Engineer: The target is a DUF7344 domain-containing protein from Natrialbaceae: MVVWSTVEALVAIVAAVDETVVHALHSAGALAHTARRRALSILLEREPVGRERLAALLAADEAVPHDDAERIELTLHHEHLPRLEAELFVEYDHRSGDVVLWKEPDAVRESLESV

The starting antibody Fv, numbered sequentially along each chain, is: VH: QVQLPESGPRLVKPSETLSLTCSVSGESISSSSYYWTWIRQHPGKGLEWIGNINHSGTTNYSPSLKTRLTISIDTSKNQFYLRLNSATAADTAVYYCARALPRKDESGETYQRMDVWGQGTTVTVSS VL: DIVMTQSPLSLPVTPGEPASISCRSSQSSVDPNVPQYADWYLQKPGQSPQLLIYLNSFRASGVPDRFSGSGSGTYFTLKISRVEAEDVGVYYCMQSGEDTLTFGQGTKVEIK

Co-folded model of the target and the binder:
Amino acid sequence: MVVWSTVEALVAIVAAVDETVVHALHSAGALAHTARRRALSILLEREPVGRERLAALLAADEAVPHDDAERIELTLHHEHLPRLEAELFVEYDHRSGDVVLWKEPDAVRESLESV
Amino acid sequence: QVQLPESGPRLVKPSETLSLTCSVSGESISSSSYYWTWIRQHPGKGLEWIGNINHSGTTNYSPSLKTRLTISIDTSKNQFYLRLNSATAADTAVYYCARALPRKDESGETYQRMDVWGQGTTVTVSS
Amino acid sequence: DIVMTQSPLSLPVTPGEPASISCRSSQSSVDPNVPQYADWYLQKPGQSPQLLIYLNSFRASGVPDRFSGSGSGTYFTLKISRVEAEDVGVYYCMQSGEDTLTFGQGTKVEIK
Repeated sequence: MVVWSTVEALVAIVAAVDETVVHALHSAGALAHTARRRALSILLEREPVGRERLAALLAADEAVPHDDAERIELTLHHEHLPRLEAELFVEYDHRSGDVVLWKEPDAVRESLESV
Repeated sequence: QVQLPESGPRLVKPSETLSLTCSVSGESISSSSYYWTWIRQHPGKGLEWIGNINHSGTTNYSPSLKTRLTISIDTSKNQFYLRLNSATAADTAVYYCARALPRKDESGETYQRMDVWGQGTTVTVSS
Repeated sequence: DIVMTQSPLSLPVTPGEPASISCRSSQSSVDPNVPQYADWYLQKPGQSPQLLIYLNSFRASGVPDRFSGSGSGTYFTLKISRVEAEDVGVYYCMQSGEDTLTFGQGTKVEIK
């Protein structure tokens, strides 16, 4: 009886840690790419930002090693914005091309500082 | 998770001061990220913005109420306050506090949205 | 002084049908390249208002995708693709700036 209750408690703790680790890995993966981190930094300062404008700002950013805004815009559309959206950092309106933060700005700042 | 209960007297006599407290929980009122906002709703009418205050005590007031209005903040108590002097029957309303998130657009213009609201408290101004 | 004008002010609906509410800002655009934004709030019967749509078209957390919004110049629209009984209440558009916030008069949506 007591042993069973202890096992039940341990299983609950392990399950909670597993989910926490999985969420941390997914969030870290979303922030692993410099372009995604710089995009969030831009959105912390202003929103909404259109995909085209966001690509132009990233193209001008010395930390982002890409050759032109058109290529960055395609990568934003097909990869970076969907990746950020899946981890609830942004909301991306595909029709207008507009991007906003979904997470609260303070939470985004904290996530960026831990990278 | 963030909660904003309003409190204060439900009955105020004409010419007296209407005073309300908003107690913030689940978030520090010292954060520079938010404006702390008062909104009211007259019986059977729409929403009316009263004013706001930030963490440093900077306020913005509705022009229609500005001459009677004081909003203040006490970060040590995690509370902000509404004082409306010289109350009249026209001040009878449900009063809400709300957390407003200010953001800037590409042109640098500020806008704000209220993403958390209190439950509201009814204040009646009557003899 | 910004005035937000909603139409209609009363909107009886049949569940399952679409609904549309419009809002117009009196704010003149000085620069046609600077877009204007409106937010939408819903106040269900006996409840506090809640944020529904912000920046014209973005849904707040937990808002179903049957709600959509748009804006063009000083005109803003909220649409419900298929009205449900839980959608009844008063809808408010709102426009804000650094030191201003103005709500529309409200549109009461109710089952007919």

Analyst: Every structure and every effect on binding here is computed, not measured.

Engineer: Is the variant with light S57D and S61D better, worse or tied with the starting design?

Analyst: Far worse, by prediction, so the start remains the working design. These CDR-L2 serines only graze target D93 and W102, respectively, and the variant has no reliable pose. An aspartate beside D93 may be repelled, though either replacement could be responsible.

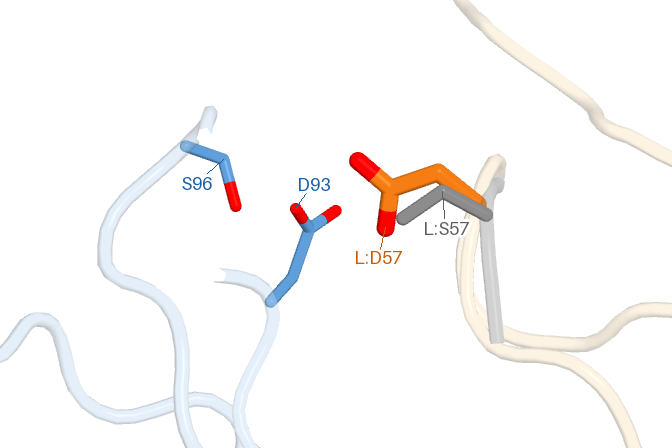
Light S57D is overlaid on the earlier pose near target D93 and S96, with the old side chain gray, the new orange and target residues blue. In every panel, a dashed line is a polar contact in that particular model; some don't hold up in repeat predictions, and the text doesn't count them.

Engineer: Would heavy S33Q with Y111H be worth keeping?

Analyst: Yes, predicted binding improves, and both are carried forward. In CDR-H1, S33 hydrogen-bonds to target D106; the longer glutamine bonds to its backbone and rests against P105 and D106. That added contact may outweigh two lost hydrogen bonds: heavy S31 to D106, and heavy Y111, in CDR-H3, to the target's E47 backbone. H111 makes no lasting contact.

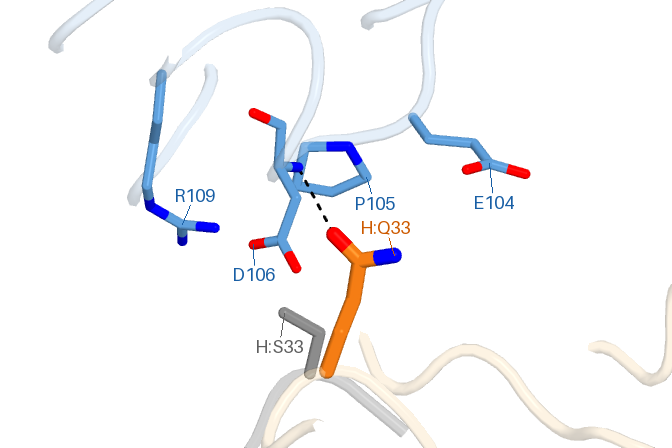
Heavy S33Q is shown with target E104, P105, D106 and R109.

Engineer: Does heavy M114L with light F58W match, exceed or fall short of the working design?

Analyst: It exceeds it in the predictions and takes its place. Light F58, in CDR-L2, lies against target strand residues E91, D93, D98 and V100. Tryptophan keeps these and adds V99, suggesting that a broader ring suits this surface, although light L55 loses contact with target P48. Heavy 114, in CDR-H3, has no steady contact either way, but could contribute indirectly.

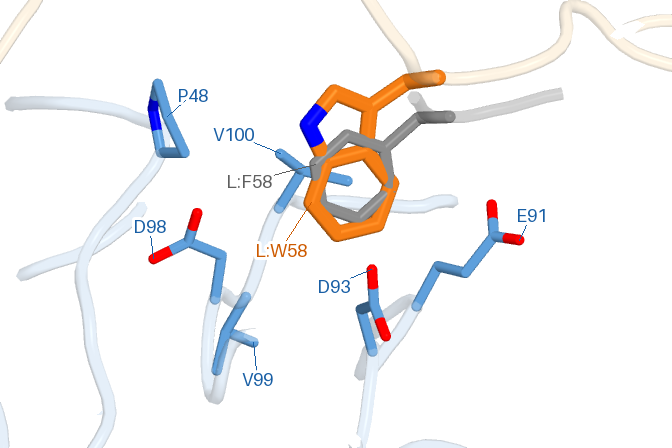
Light F58W is shown with target P48, E91, D93, D98, V99 and V100.

Engineer: Does heavy E109S with D115A leave less affinity?

Analyst: No, more is predicted, and both join the working design. Neither CDR-H3 position touches the target steadily before or after, so contacts don't explain it. Removing two negative charges may help against an acidic target; in the starting design, D115 sits near target E104.

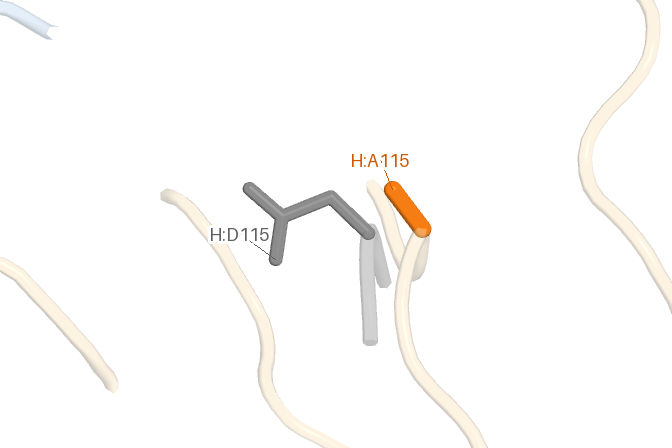
Heavy D115A is shown, with no target residue close enough to draw.

Engineer: Is heavy R103Q with light L55F beneficial?

Analyst: No, it is predicted to be very detrimental and is dropped. Heavy R103, in CDR-H3, forms a salt bridge with target E47, hydrogen-bonds to the L43 and L44 backbones, and lies against E47 and P105. Light L55, in CDR-L2, also presses on E47. The variant cannot be placed with confidence. Glutamine lacks arginine's charge and reach, and phenylalanine may crowd the same spot.

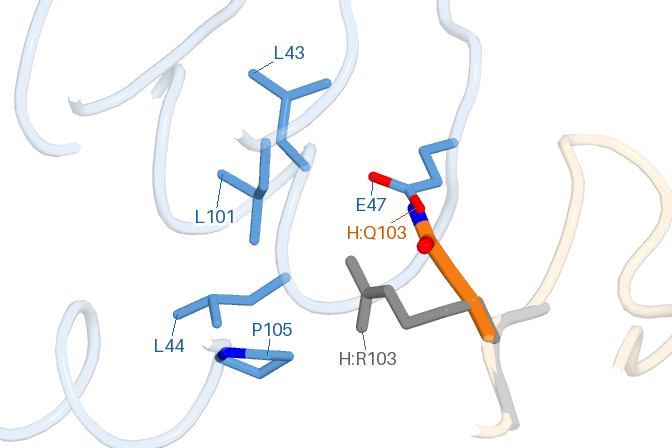
Heavy R103Q is overlaid on the earlier pose with target L43, L44, E47, L101 and P105.

Engineer: Heavy L101Y with light L55Q: better, worse or a tie?

Analyst: Much worse, as modelled, so the working design stands. Heavy L101, in CDR-H3, makes a nonpolar contact with target P105, while light L55 meets E47. No dependable pose emerges afterward. Tyrosine may be too bulky, or glutamine too polar, for those contacts.

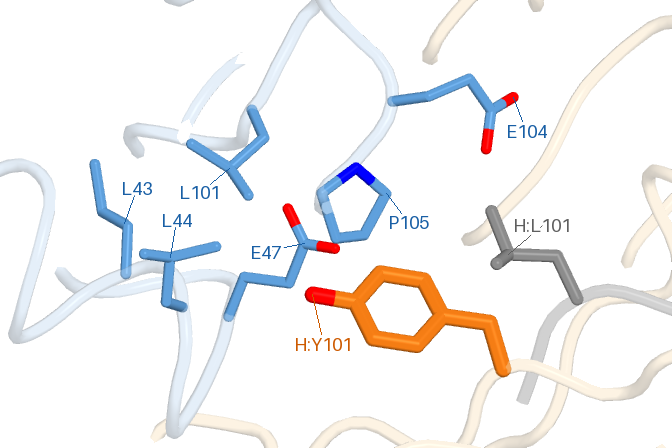
Heavy L101Y is shown with target L43, L44, E47, L101, E104 and P105.

Engineer: Would light L55M with W58Q be worth adopting?

Analyst: No, computed binding declines sharply, and the pose becomes uncertain. Glutamine probably cannot cover the target strands as the flat tryptophan ring does. Methionine stays hydrophobic but lacks leucine's branched shape against target E47, so it may share the blame.

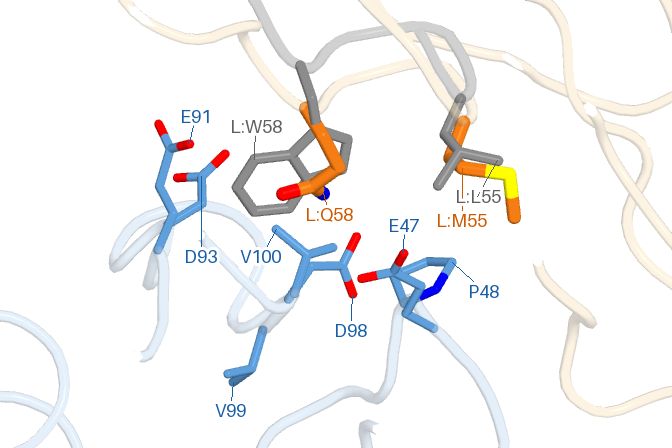
Light W58Q and L55M are shown with target E47, P48, E91, D93, D98, V99 and V100.

Engineer: How does heavy Y34H with light Y37R compare with the working design?

Analyst: It falls far short in the predictions and is set aside. Heavy Y34, in CDR-H1, hydrogen-bonds to target E104, whereas the shorter histidine only brushes E104 and D106. In CDR-L1, arginine keeps light Y37's contact with target P48. Elsewhere, heavy Q33 loses its bond to D106, and heavy E106 loses its packing on target R46 and its salt bridge with R53, suggesting a wider disturbance.

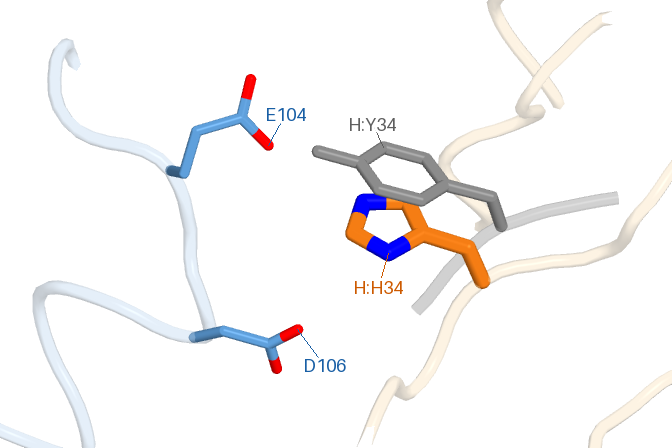
Heavy Y34H is shown with target E104 and D106.

Engineer: Does heavy E106L with light Y54F reduce affinity?

Analyst: No, predicted affinity rises, and this becomes the working design. Heavy E106, in CDR-H3, forms salt bridges with target R46 and R53. Leucine gives those up but packs against both, plausibly along their hydrocarbon stems, and heavy D105 gains a backbone hydrogen bond to R46. Light Y54, in the framework, only skims target E91, V100 and L101, while phenylalanine settles against W102. Either change could account for the gain.

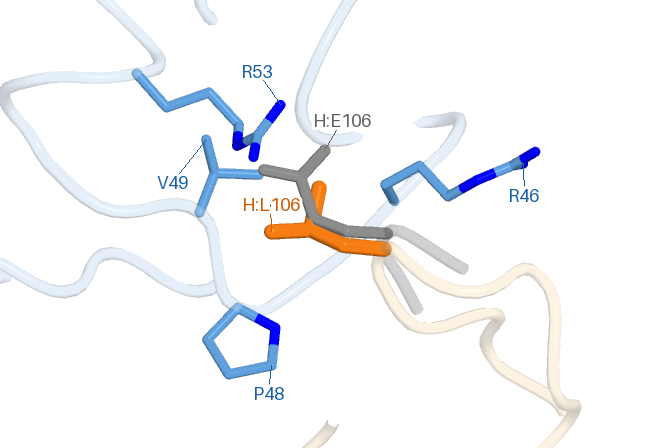
Heavy E106L is shown with target R46, P48, V49 and R53.

Engineer: Does light Y37N with L55T help engage the target?

Analyst: No, it is expected to hurt badly and is not kept. Light Y37 and L55 rest on neighboring target loop residues, P48 and E47. With smaller, more polar side chains there is no convincing pose, perhaps because that loop is left poorly covered.

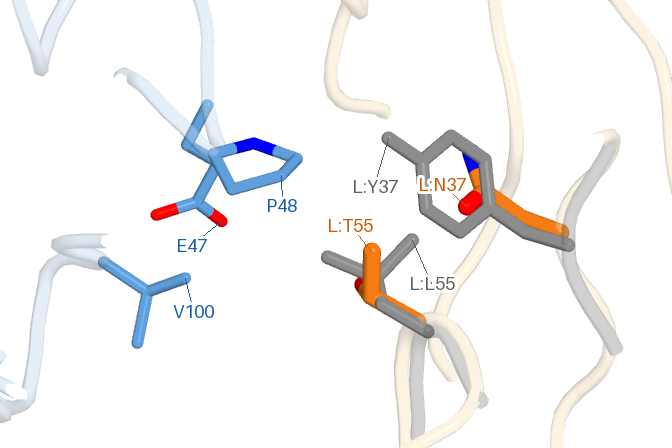
Light L55T and Y37N are shown with target E47, P48 and V100.

Engineer: Is heavy Y34G with L101W better, worse or level?

Analyst: Far worse in the model, so it is dropped. Glycine gives up tyrosine's hydrogen bond and packing with target E104 and barely reaches D106. Tryptophan extends leucine's P105 contact to E104 and D106, and heavy S32 gains a bond to D106. However, heavy Q33 loses D106, light F54 loses W102, and acidic heavy E27 now lies near E104 and D106. The larger ring apparently cannot make up for these changes, and may cause some.

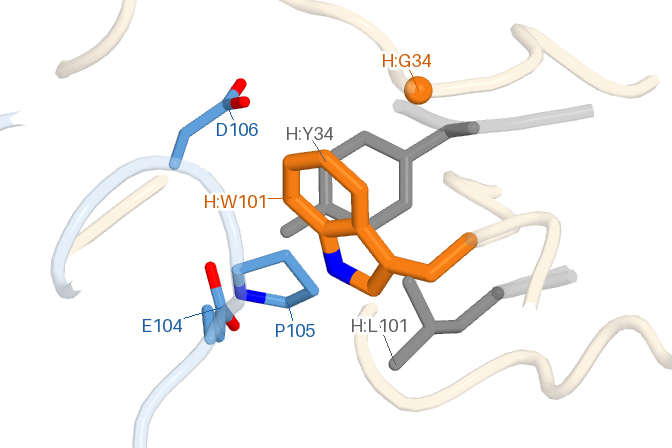
Heavy L101W and Y34G are shown with target E104, P105 and D106.

Engineer: Would you keep heavy Q33L with light L55H?

Analyst: No, predicted binding drops steeply, with no trustworthy pose. Leucine's side chain cannot supply glutamine's hydrogen bond to the target's D106 backbone, and histidine puts a polar ring where light L55 meets E47. Every light L55 replacement so far fares badly, but always with a partner, so its own cost is unclear.

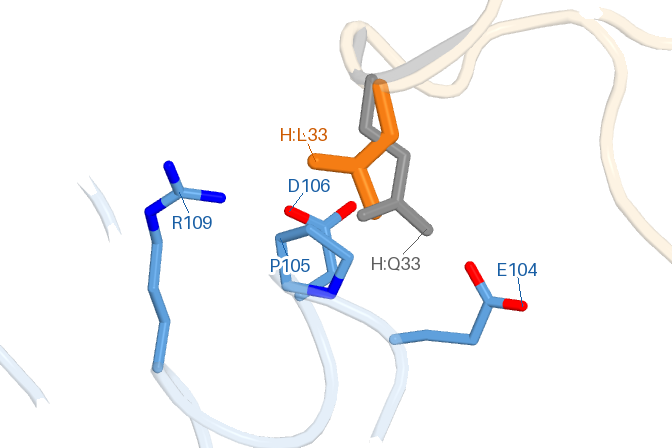
Heavy Q33L is overlaid on the earlier pose with target E104, P105, D106 and R109.

Engineer: Does heavy R99K with L106V hold level with the working design, exceed it or fall short?

Analyst: It is predicted to fall far short and is not adopted. Heavy R99, in CDR-H3, forms a salt bridge with target E104 that lysine fails to keep, so charge alone seems insufficient. Valine still touches target R53, adds V49, and trades leucine's packing on R46 for a backbone hydrogen bond. Light F54 also loses target W102.

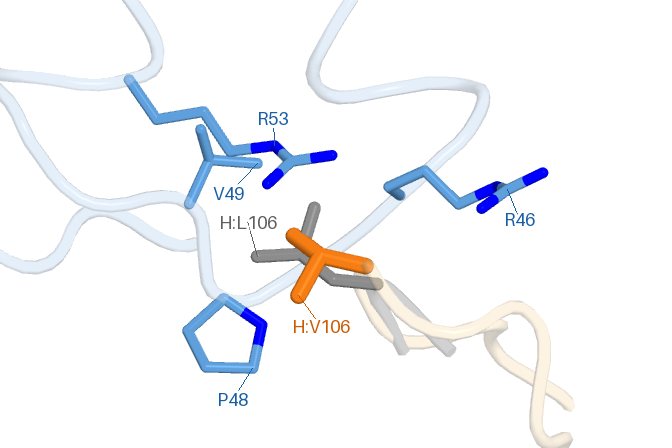
Heavy L106V is shown with target R46, P48, V49 and R53.

Engineer: Does heavy Y34H with L106K retain less affinity?

Analyst: Yes, much less is predicted, so the working design stays. The variant has no credible pose. Lysine would bring positive charge to where leucine meets target R46 and R53, inviting repulsion, and histidine may again miss the bond to target E104.

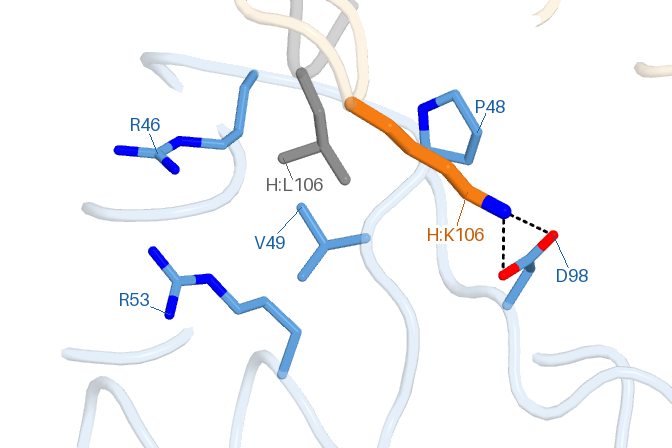
Heavy L106K is shown with target R46, P48, V49, R53 and D98.

Engineer: Can heavy Y34S with R103G be regarded as beneficial?

Analyst: No, the predicted loss is large, the pose is unresolved, and neither is kept. Serine is probably too short to reach target E104 as tyrosine does, and glycine removes the side chain that links target L43, L44, E47 and P105.

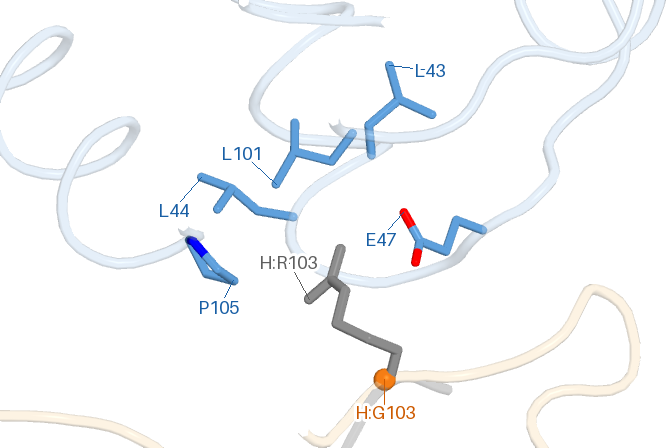
Heavy R103G is overlaid on the earlier pose with target L43, L44, E47, L101 and P105.

Engineer: Which design is best overall?

Analyst: The one carrying heavy S33Q, E106L, E109S, Y111H, M114L and D115A with light Y54F and F58W. It has a confidently modelled interface and is predicted to bind far better than the start: VH: QVQLPESGPRLVKPSETLSLTCSVSGESISSSQYYWTWIRQHPGKGLEWIGNINHSGTTNYSPSLKTRLTISIDTSKNQFYLRLNSATAADTAVYYCARALPRKDLSGSTHQRLAVWGQGTTVTVSS VL: DIVMTQSPLSLPVTPGEPASISCRSSQSSVDPNVPQYADWYLQKPGQSPQLLIFLNSWRASGVPDRFSGSGSGTYFTLKISRVEAEDVGVYYCMQSGEDTLTFGQGTKVEIK

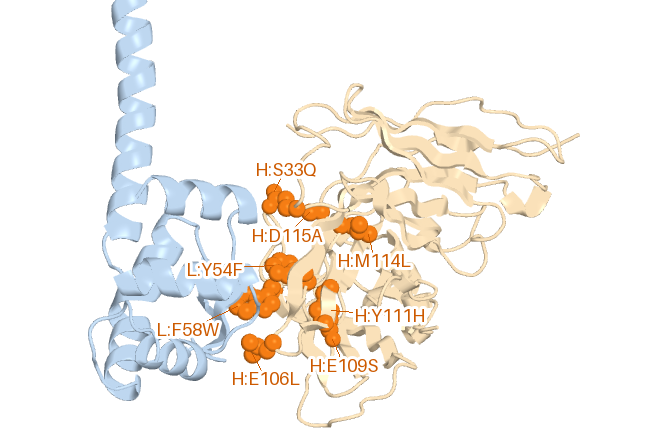
The final complex is shown with the target pale blue, the binder pale orange and side chains that differ from the start as orange spheres.

Engineer: What does this target want from a binder?

Analyst: The predictions favor arginines facing its glutamates: heavy R103 and R113 at E47, and heavy R99 at E104. They favor hydrogen-bond donors with reach, heavy Y34 for E104 and heavy Q33 for the D106 backbone, while the backbones of heavy K104 and D105 bond to E47 and R46.

Around these, they favor aromatic rings, with light W58 across the strands, light Y37 on P48 and light F54 on W102. Leucines suit heavy 101 against P105, heavy 106 against R46 and R53, and light 55 against E47.

They disfavor added acid near D93, positive charge at heavy 106, bulky rings at heavy 101, shrinking heavy Y34, R99, R103 or light W58, and replacing light L55. Since every variant pairs two replacements, each single-position preference remains an inference.